The target was 14-3-3 protein beta/alpha-2, with the sequence: MPSFQEIDATMLETGHEGLAVAAAEQSSPEGSFDLTKAIMSEAPQKEQVQKAKLAEQAERYDDMAAAMKAVTEENSDLSNEERNLLSVAYKNVVGARRSSWRVVSSIEQKAEGERKRAMAKEYREMIEKELKEICQDVLKGAL

The starting design was a 66-residue minibinder with the sequence: DDDDDDLERLMIFDQFVDLFIIALRLTYKAYKETTDPKARKEVKKTFKRTMKKILDFFDRFRKENE

Structure prediction before any mutation:
Amino acid sequence: MPSFQEIDATMLETGHEGLAVAAAEQSSPEGSFDLTKAIMSEAPQKEQVQKAKLAEQAERYDDMAAAMKAVTEENSDLSNEERNLLSVAYKNVVGARRSSWRVVSSIEQKAEGERKRAMAKEYREMIEKELKEICQDVLKGAL
Amino acid sequence: DDDDDDLERLMIFDQFVDLFIIALRLTYKAYKETTDPKARKEVKKTFKRTMKKILDFFDRFRKENE
Repeated sequence: MPSFQEIDATMLETGHEGLAVAAAEQSSPEGSFDLTKAIMSEAPQKEQVQKAKLAEQAERYDDMAAAMKAVTEENSDLSNEERNLLSVAYKNVVGARRSSWRVVSSIEQKAEGERKRAMAKEYREMIEKELKEICQDVLKGAL
Repeated sequence: DDDDDDLERLMIFDQFVDLFIIALRLTYKAYKETTDPKARKEVKKTFKRTMKKILDFFDRFRKENE
């Protein structure tokens, strides 16, 4: 497997382009104009698929789902690879909400006092809303 | 009685999540195994109908737990 550091060094050495220079400067300076983000917002569908693969490797499934949602908004006729990535992403983000729901529901049921119970209920309902939105994204985009 | 209601809510919520994940898996498998454009369109149509039913089930669950 190629090392992560070899990839980074190669990109830095090609820093004649404004993208490489901006990326290197971005790693050092605090808050600034995000040139990389501006360019990537108009990037081809292929780059969003690569972002989804990186997010999967990093176990950042909300990012993975967002990247694949962007792919579906660009082209509704997905390849088998793209469908698999989408399916994996949404399975994981749904599973995370299931885990969170179970924790918060237990806290709600055991809460002593109206304030603690009301806060847990509100948070549980927020998780349910997120889950509904995830399902709606899949309905609109996955096919 | 309260413990029984809590267990039932957990089971129903888990059923919703299971149905959603199963629908995703089955749709991906059916789409992958089908190359005919007309058949793929029917797979998409079936998935949308199934997801709407799952969402309706979830909305009823939420209403009963308000």

The site was a largely helical surface on which target Y90, V94, W101, L131, C135, V138, L139 and L143 lay among charged target residues such as R83, R98, R102, E128 and K132. The binder covered it with two helices. All structures and binding effects described here were computed, and none was measured experimentally. Each trial modified the best design so far, termed the parent. Target residues are identified as such, and all others belong to the binder.

Trial 1 made the substitution L55W in helix 2, where the leucine lay against target K132 and C135. The resulting binder was predicted to be much looser than the parent. It could not be placed reliably on the target, possibly because tryptophan was too bulky for the space that leucine had filled.

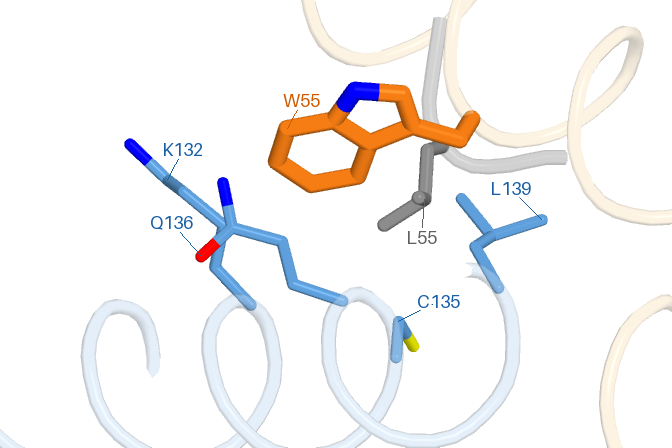
L55W is shown with the old side chain in gray, the new one in orange, and target K132, C135, Q136 and L139 in blue. Throughout, dashed lines are the polar contacts of just the one model drawn; the text goes by what most predictions agree on, which may be fewer bonds.

Trial 2 combined L10I, F13Y, Y28W and K44I. In helix 1, L10 had touched target R102; F13, target R98, W101 and L131; and Y28, target R83 and N84. In helix 2, K44 had met target L143. The substitutions left the modelled hold far looser. W28 reached more of the target, but the binder shifted and Y13 lost target R98 and L131, which may have outweighed that gain.

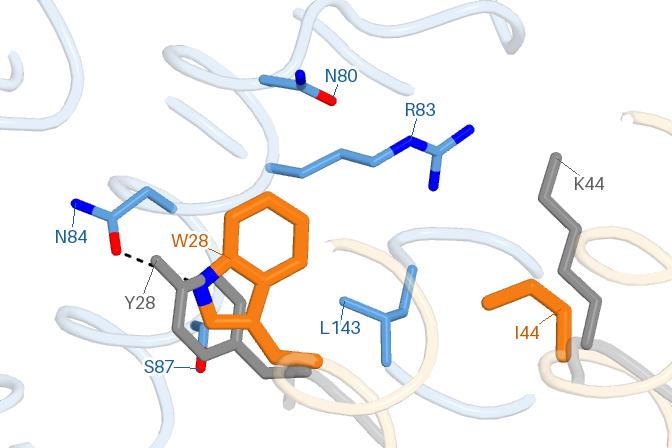
Y28W and K44I are shown with target N80, R83, N84, S87 and L143.

Trial 3 introduced K29R at a helix 1 position without lasting target contact. Relative to the parent, predicted binding was essentially unchanged, and the parent was kept. Arginine preserved the charge and likewise found no partner.

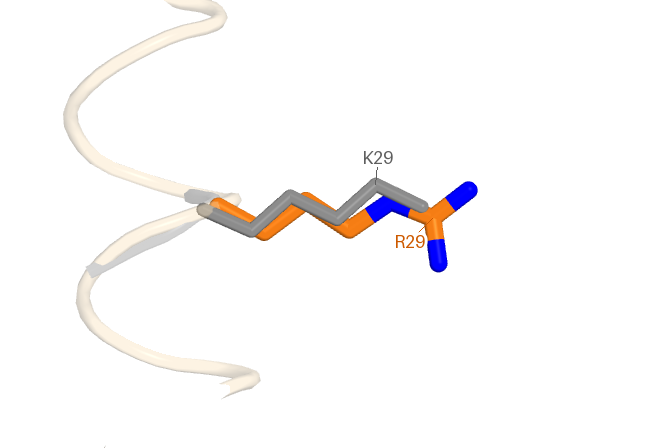
K29R is shown, with no target residue near enough to draw.

Trial 4 tested F58M in helix 2, where the ring rested on target E128, L131 and K132. Next to the parent, the variant was predicted to bind far worse. Methionine only grazed target E128, and F61 lost target W101 as the binder moved. The broad, rigid ring probably steadied this end of the helix.

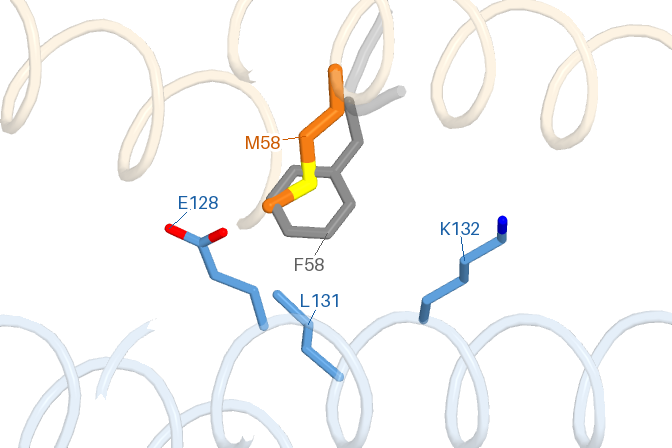
F58M is shown with target E128, L131 and K132.

Trial 5 comprised R9L, V17P, R25H and K44R. V17 had contacted target R98, and K44 target L143, while R9 made marginal contacts and R25 none that lasted. In the prediction, this binder greatly underperformed the parent. No reliable binding mode emerged. Proline, which breaks backbone hydrogen bonding, was the likeliest cause in the middle of helix 1, although it was not tested alone.

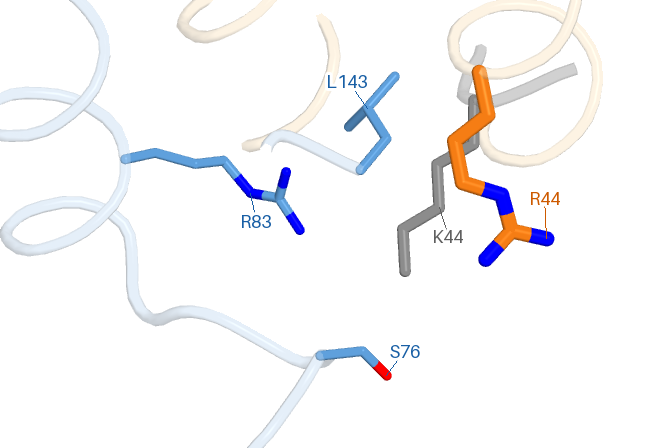
K44R is overlaid on the parent's pose, with target S76, R83 and L143.

Trial 6 joined F16K, F47M, K52L and F58I. F16 had lain on target L131 and C135, F47 on target V138 and L143, and F58 on target E128, L131 and K132, while K52 brushed target L139. The variant's computed affinity was far lower than the parent's. L52 settled on target L139, but all three former phenylalanine positions disengaged, suggesting that too much nonpolar packing had been removed.

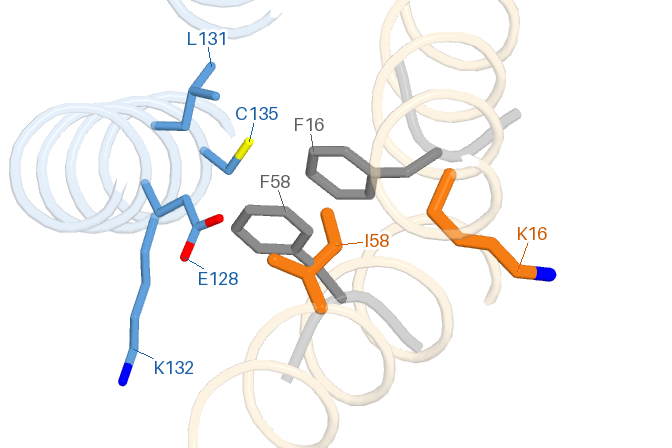
F58I and F16K are shown with target E128, L131, K132 and C135.

Trial 7 evaluated F20A in helix 1, where the ring spanned target V94, C135 and V138. The result was a much looser predicted binder than the parent. Alanine scarcely reached target C135, and the binder shifted, with F13 leaving target R98 and F16 leaving target L131. The ring appeared to anchor the middle of the interface.

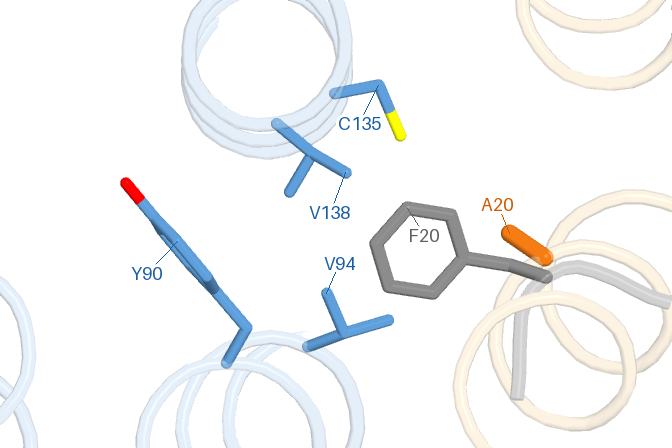
F20A is shown with target Y90, V94, C135 and V138.

Trial 8 replaced the same ring through F20M. This left the modelled hold looser, though less severely than alanine had. Methionine kept target V94 and C135 but not V138, consistent with a flexible nonpolar chain only partly filling the ring's place.

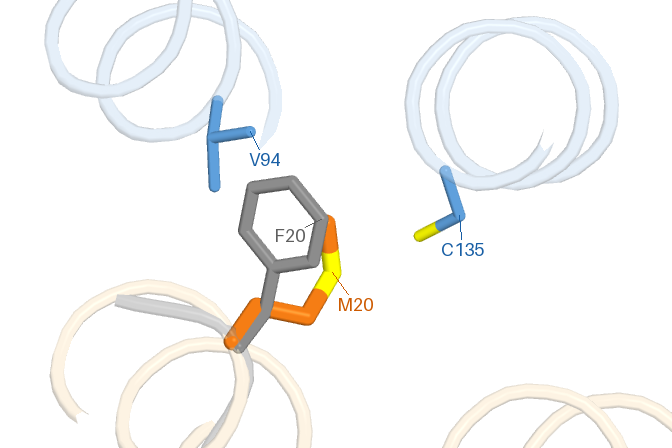
F20M is shown with target V94 and C135.

Trial 9 placed N65H at the end of helix 2, where asparagine lightly touched target K121 and R124. Relative to the parent, predicted binding deteriorated. Histidine also made little contact, so local packing did not explain the result, although F61 did lose target W101.

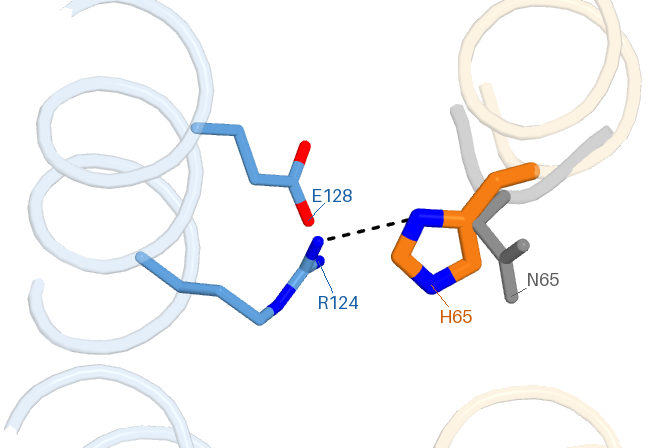
N65H is shown with target R124 and E128.

Trial 10 examined Y28I in helix 1, where tyrosine lay against target R83 and N84. The variant was predicted to bind better than the parent and became the new parent. Isoleucine kept target R83 and exchanged target N84 for target S87 and L143. As the binder shifted, Y31 formed a hydrogen bond to the backbone of target L143, and M51 met target L139. The compact, branched side chain may have allowed closer seating at this end of the site.

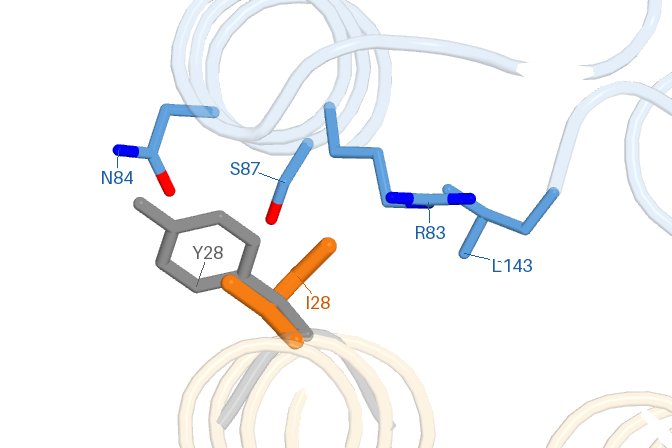
Y28I is shown with target R83, N84, S87 and L143.

Trial 11 combined Y31V, K32S, T34I and A39M around the turn between the helices. Y31 had contacted target R83 and the backbone of target L143, K32 had hydrogen-bonded to target N84, and the other two made little or no contact. This binder was computed to fall far short of the parent. Both hydrogen bonds disappeared and the binder moved, so shortening residues 31 and 32 plausibly contributed.

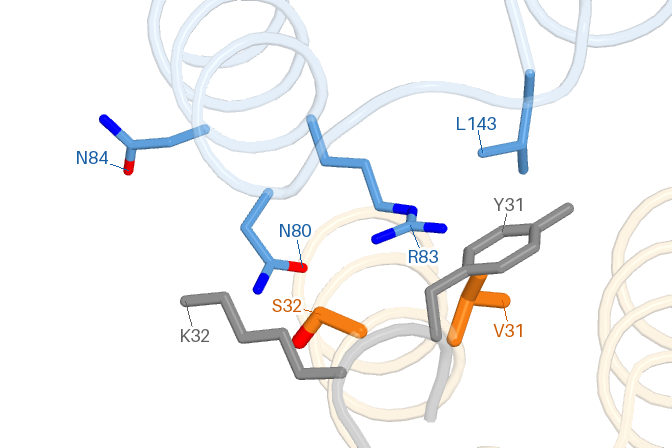
Y31V and K32S are shown with target N80, R83, N84 and L143.

Trial 12 introduced I28L, P37F, R40L and L55F. I28 had touched target R83, S87 and L143, and L55 target K132, C135 and Q136. R40 lay near the like-charged target R83, and P37 had no steady partner. Predicted affinity was far lower than the parent's. F37 gained target D77 and F55 added target L139, but L28 kept only target S87, and F13 lost target R98. The added rings may have displaced the binder, though no single cause was isolated.

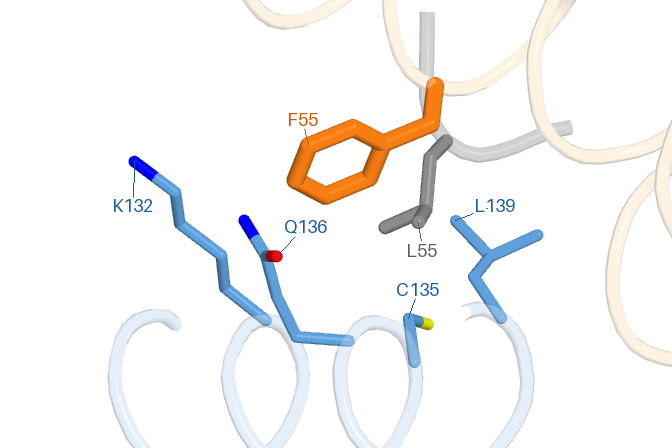
L55F is shown with target K132, C135, Q136 and L139.

Trial 13 comprised D6R, A30R, E42K and E66W. D6 had met target Q109 and A30 target H16, while E66 skimmed target K121 and E125, and E42 had no regular contact. The resulting binder was modelled as about equally tight, and the parent was retained. R6 hydrogen-bonded to target Q109 and the W66 backbone to target K121, whereas R30 disengaged. These peripheral changes apparently mattered little or cancelled out.

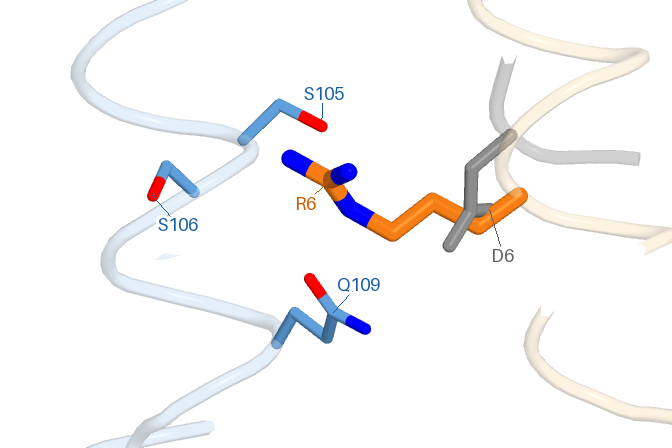
D6R is shown with target S105, S106 and Q109.

Trial 14 tested L10W, L24T, K38R and L55N. L10 had rested on target W101 and R102, L24 on target Y90, and L55 on target K132, C135 and Q136, while K38 lacked a partner. The set left the predicted hold far looser. W10 kept the same neighbors, but T24 and N55 hardly reached the target. Exchanging two leucines for polar residues probably weakened the packing of both helices on the site.

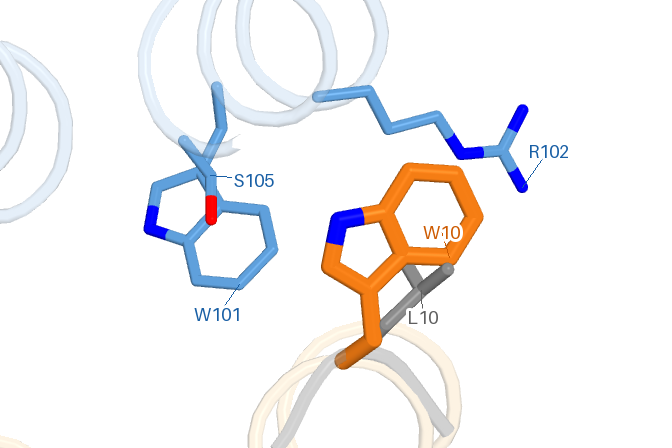
L10W is shown with target W101, R102 and S105.

Trial 15 grouped D18Y, T34L, D36K and P37I. D18 had formed a salt bridge with target R98, and the others, in or beside the loop, made no persistent contact. Relative to the parent, computed binding deteriorated sharply. The binder adopted a different pose, with Y18 against target R98 but unable to pair with its charge. Either the lost salt bridge or the altered turn could have been responsible.

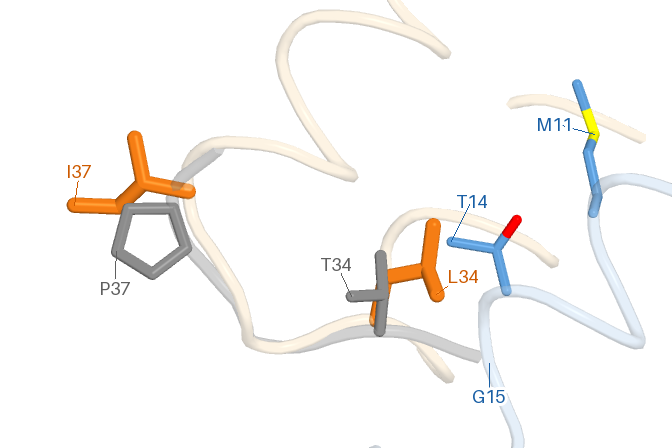
T34L and P37I are shown with target M11, T14 and G15.

Trial 16 isolated K38R, early in helix 2 and without sustained target contact. The variant was predicted to bind about as well as the parent and was not carried forward. Arginine also stayed unengaged, which pointed to the other substitutions as the source of the loss in trial 14.

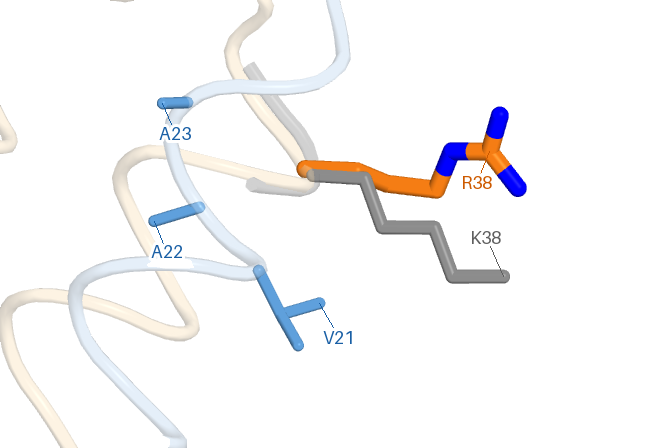
K38R is shown with target V21, A22 and A23.

Trial 17 combined D6H, I21L, Y31H and E66Q. D6 had contacted target Q109, I21 target K91, and Y31 target R83 and L143, while E66 brushed target K121 and E125. The binder bearing these substitutions outperformed the parent in the prediction and replaced it. H6 added target S105, L21 added target V94, and H31 hydrogen-bonded to target R83 instead of the target L143 backbone. Q66 remained marginal. In the shifted pose, R9 and the D2 backbone also hydrogen-bonded to target Q109. A better fit along helix 1 seemed likely, but no one substitution could be credited.

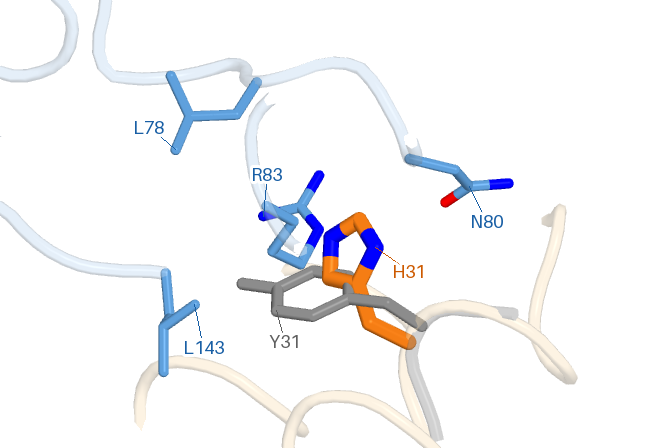
Y31H is shown with target L78, N80, R83 and L143.

Trial 18 made R9D, L10E, I28L and D59N. R9 had hydrogen-bonded to target Q109, L10 had lain on target W101, I28 had touched target R83, S87 and L143, and D59 had paired with target K132. The variant's expected affinity was lower than the parent's. L28 kept those partners and added target L86, but D9 lost the hydrogen bond, E10 put a charge against target W101, and N59 reduced a salt bridge to a hydrogen bond. Any of the charge changes might have been costly.

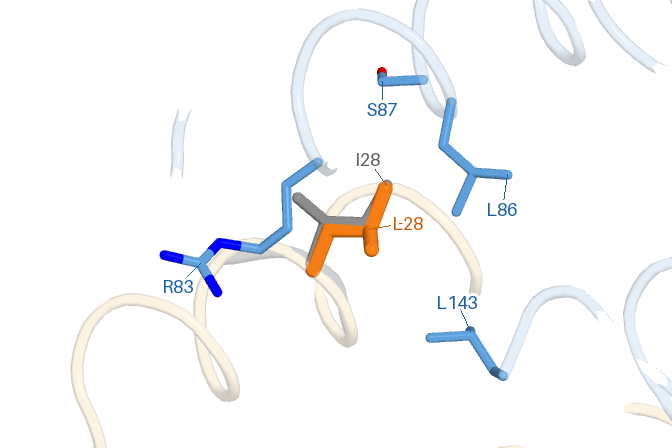
I28L is shown with target R83, L86, S87 and L143.

Trial 19 altered helix 2 with K52W, L55F, F58L and F61Y. K52 had grazed target L139, while L55 met target C135, F58 target E128 and K132, and F61 target W101. The resulting binder was predicted to be far looser than the parent. W52 and F55 both engaged target L139, but L58 and Y61 lost steady contact. As with F58M, removing the ring at position 58 may have released the end of the helix.

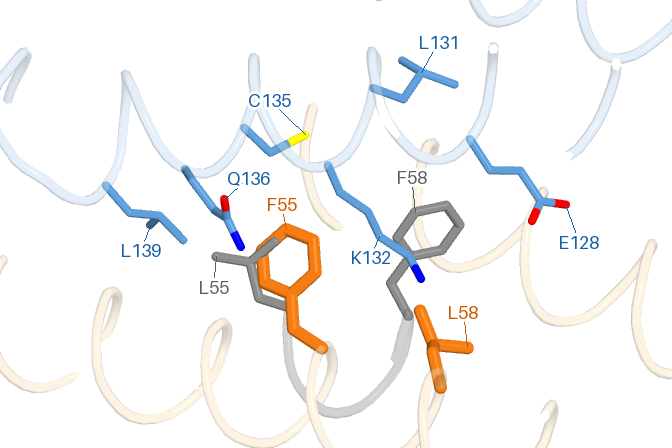
L55F and F58L are shown with target E128, L131, K132, C135, Q136 and L139.

The best design overall came from trial 17, carried D6H, I21L, Y28I, Y31H and E66Q, and was predicted to bind far better than the starting design, with a confidently modelled interface. Its sequence was: DDDDDHLERLMIFDQFVDLFLIALRLTIKAHKETTDPKARKEVKKTFKRTMKKILDFFDRFRKENQ

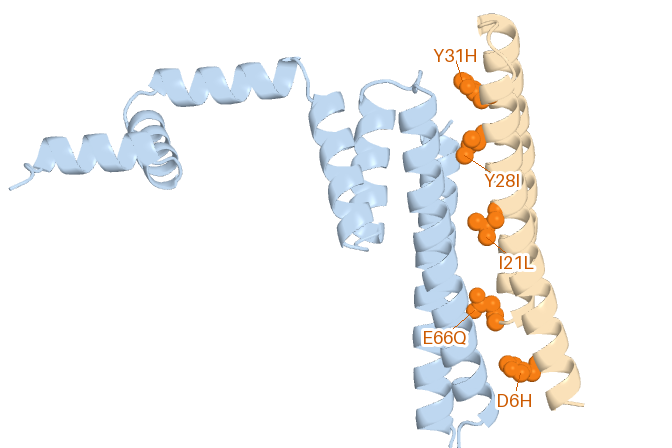
The final complex is shown with the target in pale blue, the binder in pale orange, and side chains that differ from the start as orange spheres.

The predictions favored a binder that laid a nonpolar face across the target helices. The clearest preferences were for phenylalanine at position 20, against target V94, C135 and V138; phenylalanine at 58, against target E128 and K132; and a leucine-sized residue at 55, against target C135. F13, F16, F47 and F61 extended this face from target W101 to target L143, although they were changed only in combinations. Near target R83, S87 and L143, isoleucine was preferred to tyrosine at position 28, while H6, L21 and H31 were favored as a group with Q66. The best design also kept complementary charges at the rim: D14 and D18 with target R98, D14 with target R102, D59 with target K132, and R62 with target E128.

The predictions disfavored replacing the rings at positions 20 and 58, placing tryptophan at 55, and, for unclear reasons, placing histidine at 65. Combinations that put proline within helix 1, made the nonpolar face more polar or removed salt bridges also fared poorly. Exchanging lysine for arginine outside the interface made little difference, and extra contacts from bulky side chains brought no net predicted benefit when existing packing was lost.